Scientist: The target is a thioredoxin domain-containing protein from a Flavobacteriales bacterium, possibly just one domain: MNDRKTHPKLNYINIFLVTLHMGLPIITKIENRKQFQQYLETNPGVFVVKFGAPWCAPCKVIEDKVHDYFDAMPDNVQCANINIDECLDVYGFLKTKKMIKGIPALLAYFQGNEHYIPDEFIDGTKDEDLKHFFTAVLEEAQG
The starting binder is a nanobody: QVQLQESGGGLVQPGGSLRLSCAASGTNLGIRVSGWYRQAPGKERELVASINRKVMTGYAESVEGRFTISRDNVKNTLYLQMNSLKPEDTAMYYCRDGLTTSWGQGTQVTVSS

Folding the sequences together gives this model.
């Protein structure tokens, strides 16, 4: 596969590896906290969740970049791209526990972590933060 | 090899306090989510408290408000401050991080009237 839409830095680092496997389908809906807990319990290596919304201007700033990162993840990284308007139970819980302040937000849970405290997180739009976040995810996944 | 050594358990009256310690070697507790678990006789092991790299903390509902997890990065040691102890807190307490694949001997906490 020769996809030139991906983020330039990710393309250089990961284009060779991405062409060898398909990765897991991106989850777009998490019904409730029970289902969220199930994803933590069946985590294949790293579970990554992005919270956003179609009405969120800062979310649009990172939308394509995060999509490219998600597409480049190996098959032991389960990614989820969640619209908070359709995920009030999980988003509300995490916000009440102060795991997230608002959107866009990215959380990562490493295998063995079955609690709501993420191993890695960002709540913003800086490219540096995105790079650090996904580098940590890849390092854990490759392990 | 990762090694985690729990200590600080003991016998205490209801309403009392204990502070558990978990000294780690072969791993850096400041990098991953780590936490305290407990297992009472005849019960499954349960998560009690966890802490991540940025010192965000989370608790089981049964202990929230009474227990406080913390970490000393210089000593590479995880702590559990347990206040307002109840008989149902009686259990063997264990610490873990993401790299630990086995359980240690733990430290016994007994809360008895």
């Amino acid at each position: 596969m020769n996809d030139r839409k991906t983020h330039p830095k990710l393309n250089y680092i990961n284009i060779f590896l991405v062409t060898l496997h398909m990765g897991l389908p991106i989850i777009t809906k998490i019904e409730n906290r029970k289902q969220f807990q199930q994803y933590l319990e069946t985590n294949p290596g790293v579970f990554v969740v992005k919270f956003g919304a179609p009405w969120c201007a800062p979310c649009k700033v990172i939308e394509d970049k995060v999509h490219d990162y998600f597409d480049a993840m190996p098959d032991n990284v389960q990614c989820a791209n969640i619209n908070i308007d359709e995920c009030l139970d999980v988003y509300g819980f995490l916000k009440t526990k102060k795991m997230i302040k608002g959107i866009p937000a990215l959380l990562a849970y490493f295998q063995g972590n079955e609690h709501y405290i993420p191993d890695e997180f960002i709540d913003g739009t800086k490219d540096e933060d995105l790079k650090h976040f996904f580098t940590a995810v890849l390092e854990e996944a490759q392990g | 090899q990762v090694q985690l050594q729990e200590s600080g358990g003991g016998l205490v009256q209801p309403g009392g306090s204990l502070r558990l310690s978990c000294a780690a070697s072969g791993t850096n507790l400041g990098i991953r989510v780590s936490g305290w678990y407990r297992q009472a006789p005849g019960k499954e092991r349960e998560l009690v408290a966890s802490i991540n790299r940025k010192v965000m903390t989370g608790y089981a509902e049964s202990v929230e408000g009474r227990f406080t997890i913390s970490r000393d990065n210089v000593k590479n040691t995880l702590y559990l401050q347990m206040n307002s102890l109840k008989p149902e807190d009686t259990a063997m307490y264990y610490c873990r991080d993401g790299l630990t694949t086995s359980w240690g001997q733990g430290t016994q906490v007994t809360v008895s009237s």
How does it sit?

Colleague: Numbering each chain sequentially, it lies along the target's loop and strand from Asn113 to Phe121, mainly using CDR2 and Val33 of CDR1. Binder Arg32, Arg53 and Glu64 form salt bridges with target Glu140, Glu120 and Lys97, respectively. All structures and binding effects here are computed, not measured.

Scientist: What does G98T do in CDR3?

Colleague: Predicted affinity rises. Glycine has no steady contact, whereas threonine rests against the target's Gly112 and Asn113, probably filling a small gap beside that loop. This variant becomes the parent sequence.

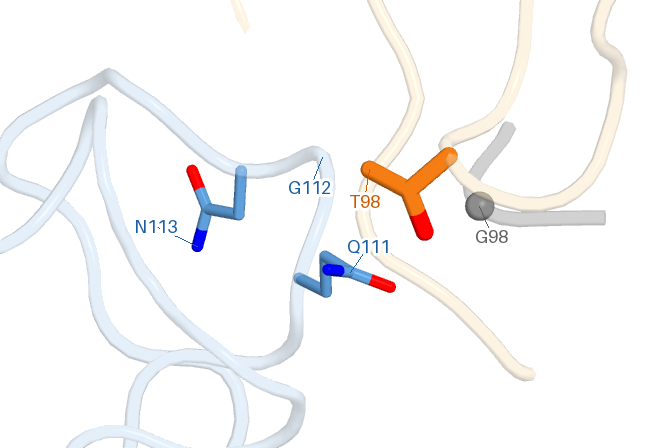
G98T near target Gln111, Gly112 and Asn113, with the old side chain gray, the new one orange and target residues blue. Throughout, dashed lines are the polar contacts of just the one model drawn; the text follows the consensus of the predictions, so the two can differ.

Scientist: And N52Q/Y59P in CDR2?

Colleague: The modelled interface deteriorates sharply, with no reliable placement of the binder. In the parent, Asn52 hydrogen-bonds to the target's Pro118 backbone, and Tyr59's backbone bonds to target Tyr116. Glutamine may overreach and proline lacks a backbone NH, so either could be responsible.

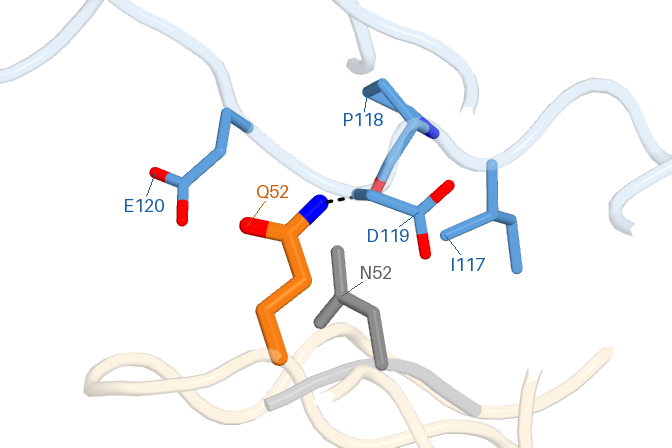
N52Q near target Ile117, Pro118 and Asp119.

Scientist: What about R53L/G58D?

Colleague: It is a poorer predicted binder. Asp58 pairs with target Lys97 and touches target Met99, which glycine does not. But Leu53 gives up arginine's salt bridge to target Glu120, and Tyr59 loses its backbone bond. The losses apparently outweigh the gains.

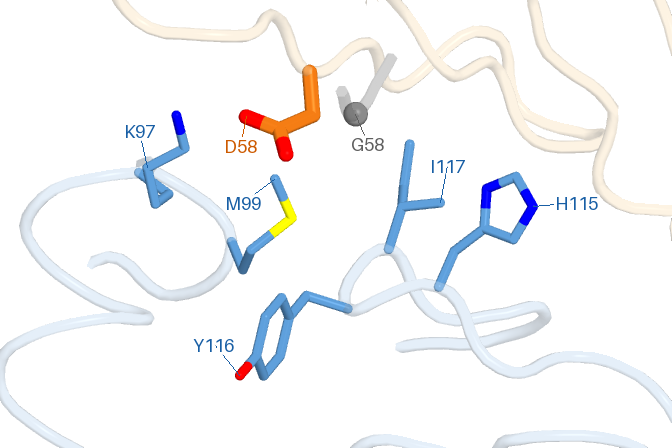
G58D near target Lys97, Met99 and Tyr116.

Scientist: How does S50Y fare?

Colleague: It is predicted to be very harmful, and the binder finds no convincing pose. Ser50 fits against the target's His115 and Ile117, hydrogen-bonding to the histidine. A tyrosine ring is probably too large there.

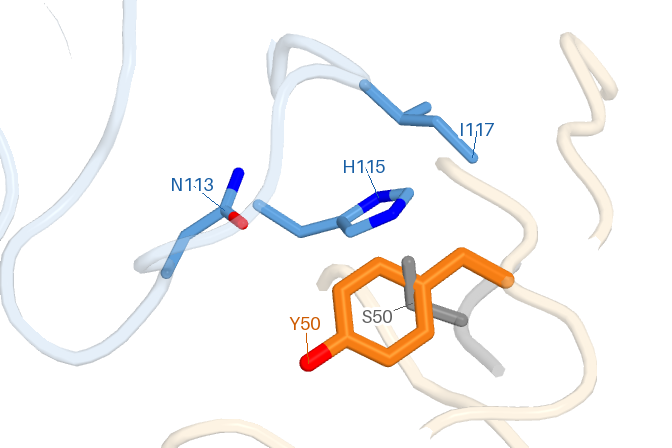
S50Y near target His115 and Ile117.

Scientist: And K54Q?

Colleague: The modelled interface improves, and this becomes the parent sequence. Like lysine, glutamine lies against target Phe121, but it adds a hydrogen bond to that residue's backbone. Binder Val33 also bonds through its backbone to target Asp119. A neutral amide seems to suit this strand.

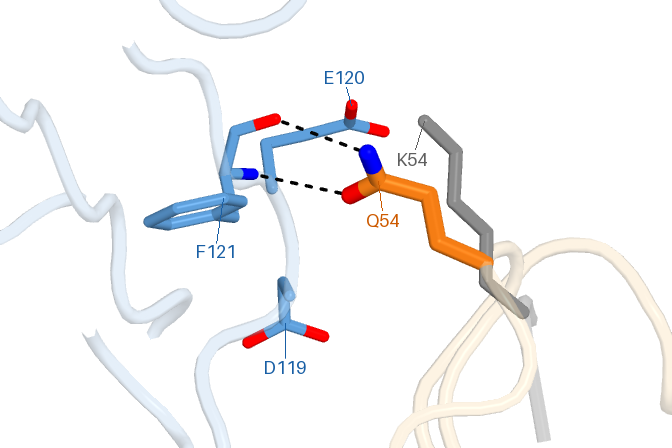
K54Q near target Glu120 and Phe121.

Scientist: What comes of I31E/S50I/L99R?

Colleague: It is a better predicted binder, and all three replacements carry forward. Ile50 trades serine's hydrogen bond for packing against target His115, which now bonds to the binder's framework Tyr37. Glu31 only grazes the target, Arg99 has no steady contact, and the binder's Tyr59 bond and Glu64 salt bridge disappear. The rearrangement around the histidine may explain the gain, but no replacement is isolated.

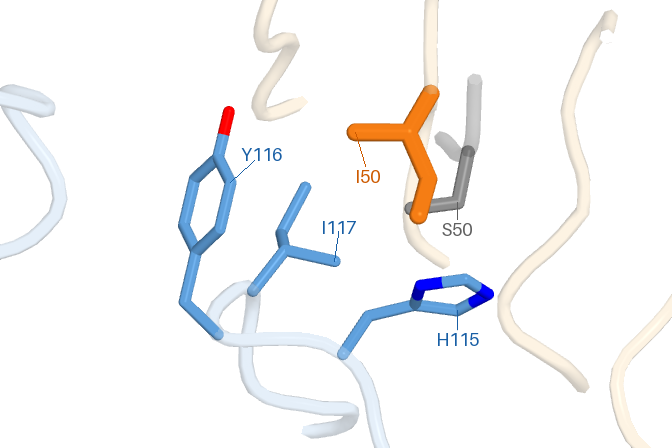
S50I near target His115, Tyr116 and Ile117.

Scientist: What happens with T98Q?

Colleague: Predicted affinity falls steeply. Glutamine keeps threonine's contact with target Asn113 but loses Gly112, and binder Tyr37 lets go of target His115. The longer side chain may push the binder off this loop.

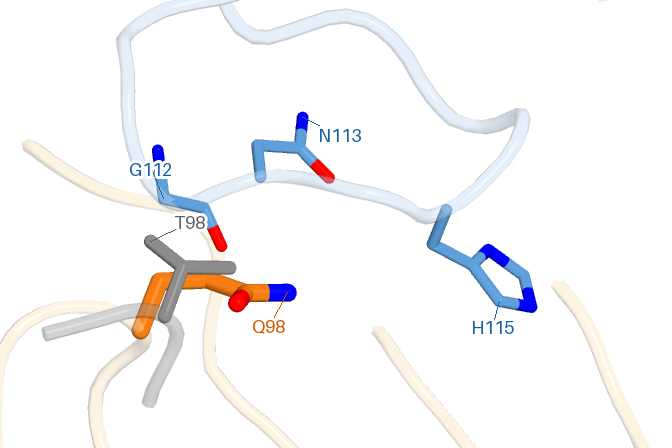
T98Q near target Gly112, Asn113 and His115.

Scientist: And E31Y/R32L in CDR1?

Colleague: Predicted affinity rises, giving a new parent sequence. Leu32 surrenders arginine's contacts with target Phe110 and Glu140, but Tyr31 takes over both partners, its ring packing against them and its hydroxyl suited to the hydrogen bond with Glu140. Binder Arg99 also reaches the target's Gln111 backbone. The credit belongs to the pair.

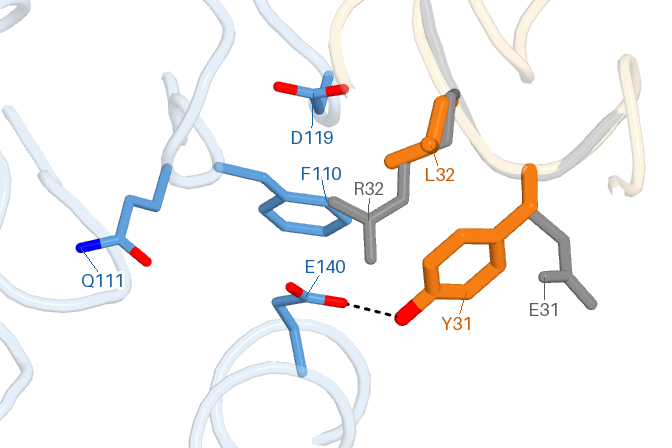
E31Y/R32L near target Phe110, Gln111 and Glu140.

Scientist: What does M56F do?

Colleague: It makes a much poorer predicted binder. Met56 nestles among the target's Met99, Ile117, Pro118 and Phe121, while phenylalanine retains only Phe121. A rigid ring presumably cannot follow this hydrophobic surface as a flexible chain can.

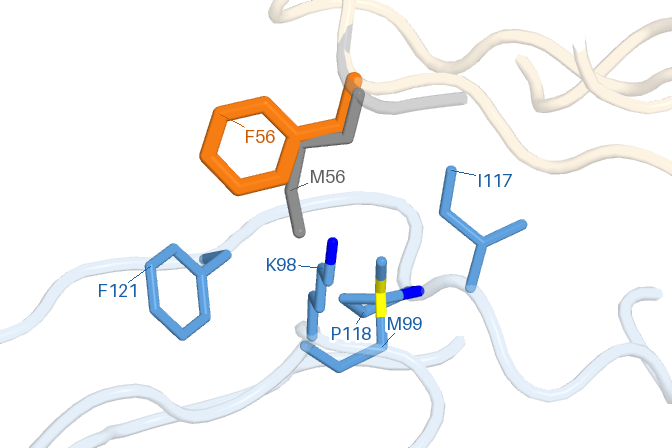
M56F near target Met99, Ile117, Pro118 and Phe121.

Scientist: And Q54R/M56I?

Colleague: The modelled interface deteriorates greatly. Arg54 keeps glutamine's contacts and adds a salt bridge to target Glu120, but the shorter, branched Ile56 loses target Ile117 and Pro118. Binder Arg99 also loses its backbone partner.

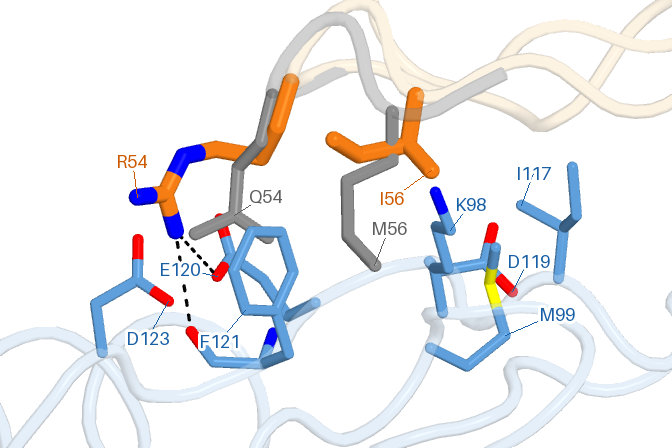
Q54R/M56I near target Met99, Ile117, Glu120 and Phe121.

Scientist: What about Q54R alone?

Colleague: It is predicted to be harmful, though less so, suggesting that M56I adds to the pair's loss. The new salt bridge forms again, while Arg99's bond to target Gln111 again goes. The contacts don't fully explain it, but glutamine outperforms both lysine and arginine here.

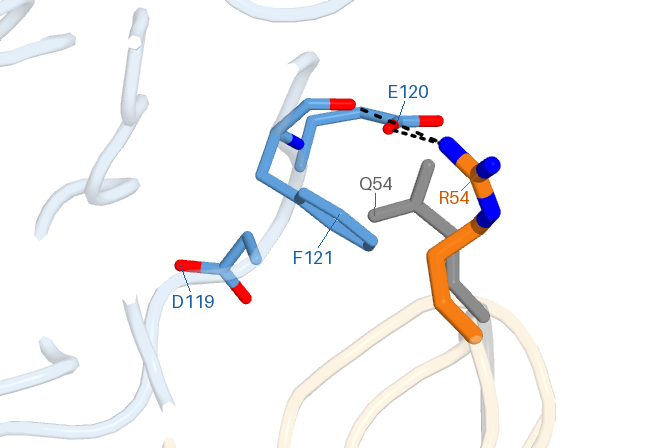
Q54R near target Asp119, Glu120 and Phe121.

Scientist: How does Y31F/T57L/T98D fare?

Colleague: Predicted affinity drops a long way. Phe31, lacking the hydroxyl, holds neither target Glu140 nor Phe110, and Asp98 merely brushes the loop where threonine meets target Asn113. Position 57 stays marginal. Both losses could matter, and their shares are unknown.

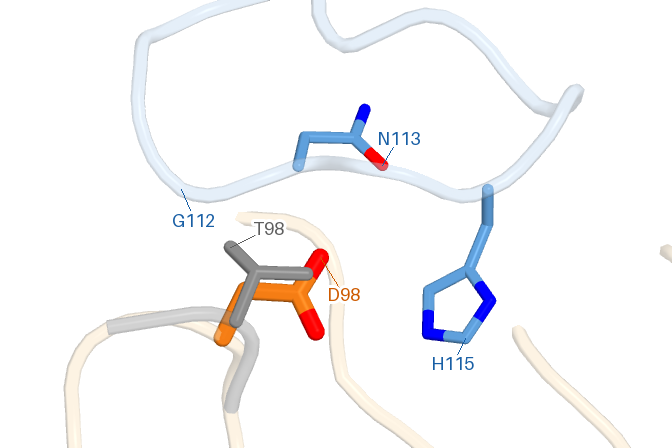
T98D near target Gly112, Asn113 and His115.

Scientist: And N52D?

Colleague: It is predicted to be severely harmful, leaving no dependable pose. Asn52 lies against target Ile117 and bonds to the Pro118 backbone. Aspartate is similar in size but cannot donate that hydrogen bond, and it brings negative charge near target Asp119, both plausible causes.

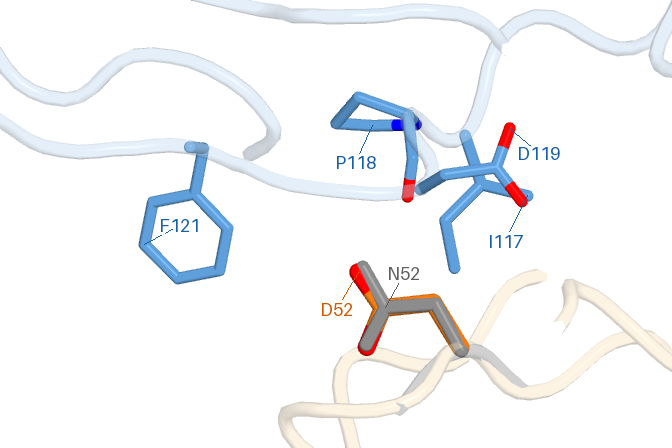
N52D near target Ile117, Pro118 and Asp119.

Scientist: What about L32R/I50S/R53K?

Colleague: This variant is a far poorer predicted binder. Arg32 regains target Glu140, but Tyr31 loses its bond there, suggesting competition. Ser50 bonds to target His115 again, while Tyr37's bond and isoleucine's packing go. Lys53 keeps the Glu120 salt bridge without arginine's packing on target Phe110 and Asp119. No single replacement can be blamed.

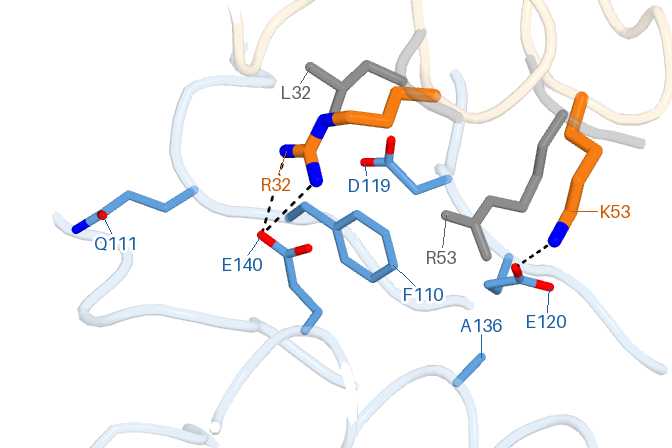
L32R/R53K near target Phe110, Asp119, Glu120 and Glu140.

Scientist: And L32F?

Colleague: It is predicted to be harmless, with essentially no change, so Leu32 stays. Phenylalanine packs against target Phe110, which leucine only skims, but the extra contact brings no evident benefit.

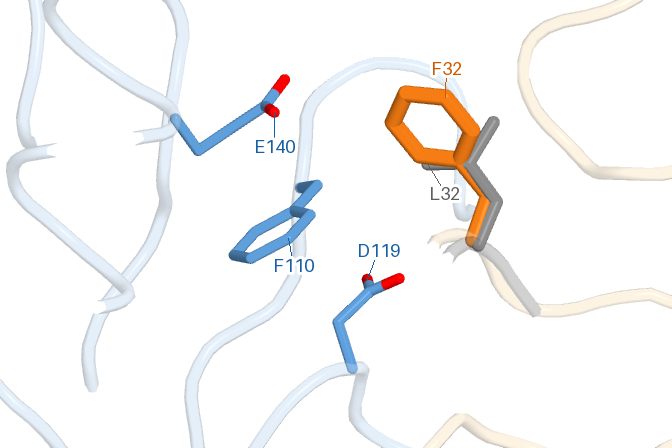
L32F near target Phe110 and Asp119.

Scientist: What does L32D/I51L do?

Colleague: The modelled interface deteriorates badly. Position 51 hardly meets the target either way. Asp32 has no steady contact, Tyr31 loses its bond to target Glu140, and Val33 loses its bond to target Asp119. Repulsion from those acids may displace CDR1, though Leu51 could contribute.

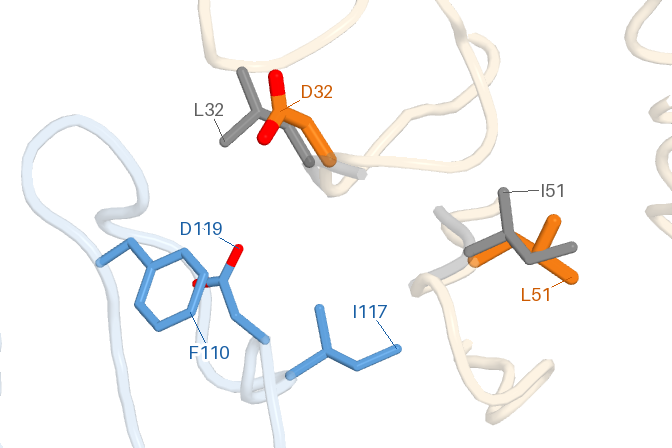
L32D/I51L near target Phe110, Ile117 and Asp119.

Scientist: And V33L?

Colleague: Predicted affinity falls heavily. Leucine touches the same target residues, Asn113, Ile117 and Asp119, but valine's backbone bond to Asp119 vanishes, as does Tyr37's bond to target His115. The added bulk probably holds the chains apart.

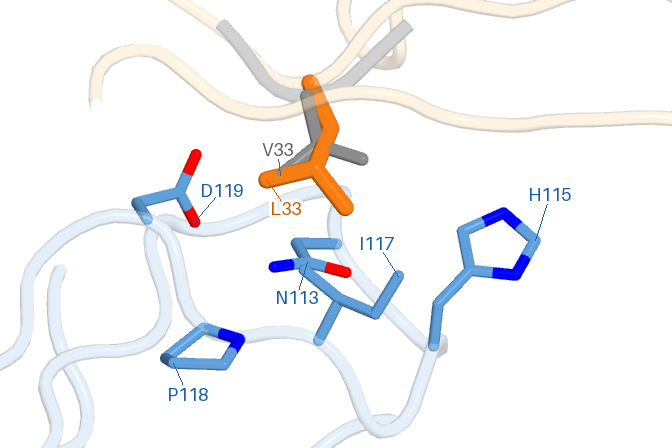
V33L near target Asn113, Ile117 and Asp119.

Scientist: What about R53Y/Y59S?

Colleague: The pair is predicted to be very harmful. Tyr53 loses arginine's salt bridge to target Glu120 and its packing on Phe110 and Asp119. Position 59 makes only glancing contact before and after, so losing arginine is the likelier cause, though it is not isolated.

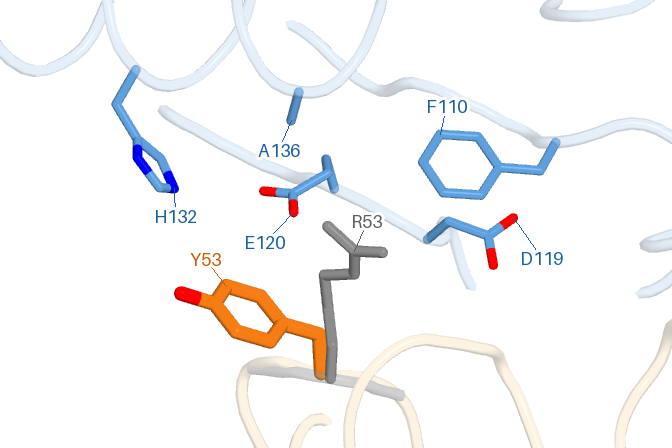
R53Y near target Phe110, Asp119 and Glu120.

Scientist: Which design is best overall?

Colleague: The one carrying I31Y/R32L/S50I/K54Q/G98T/L99R, a far better predicted binder than the start, with a confidently modelled interface: QVQLQESGGGLVQPGGSLRLSCAASGTNLGYLVSGWYRQAPGKERELVAIINRQVMTGYAESVEGRFTISRDNVKNTLYLQMNSLKPEDTAMYYCRDTRTTSWGQGTQVTVSS

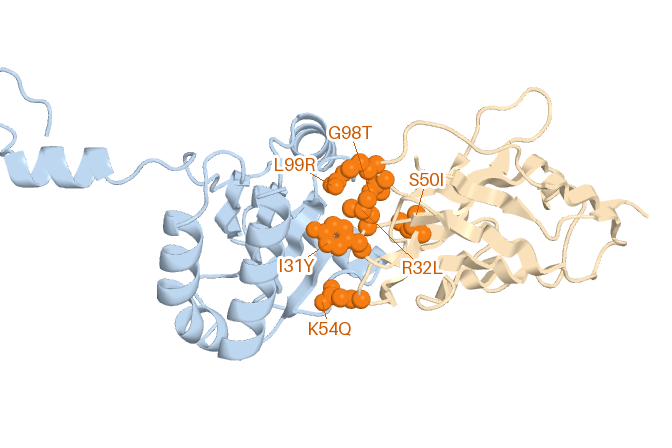
The final complex, with the target pale blue, the binder pale orange and side chains that differ from the start as orange spheres.

Scientist: So what does this target want from a binder?

Colleague: The predictions favor a close fit along its loop and strand. Compact Val33 and the amides of Asn52 and Gln54 supply hydrogen bonds at target Asp119, Pro118 and Phe121. Flexible Met56 covers the hydrophobic patch, Ile50 and framework Tyr37 and Leu47 surround target His115, and small Thr98 meets target Asn113. Around the acidic patch, Arg53 pairs with target Glu120, while Tyr31 and Arg99 engage target Glu140. Position 32 accepts leucine or phenylalanine.

The predictions disfavor extra bulk at binder positions 33 and 98, rings at 50 and 56, positive charge at 54, and aspartate at 52 and possibly 32. An added salt bridge does not guarantee a predicted gain, especially when hydrogen bonds or packing are lost elsewhere.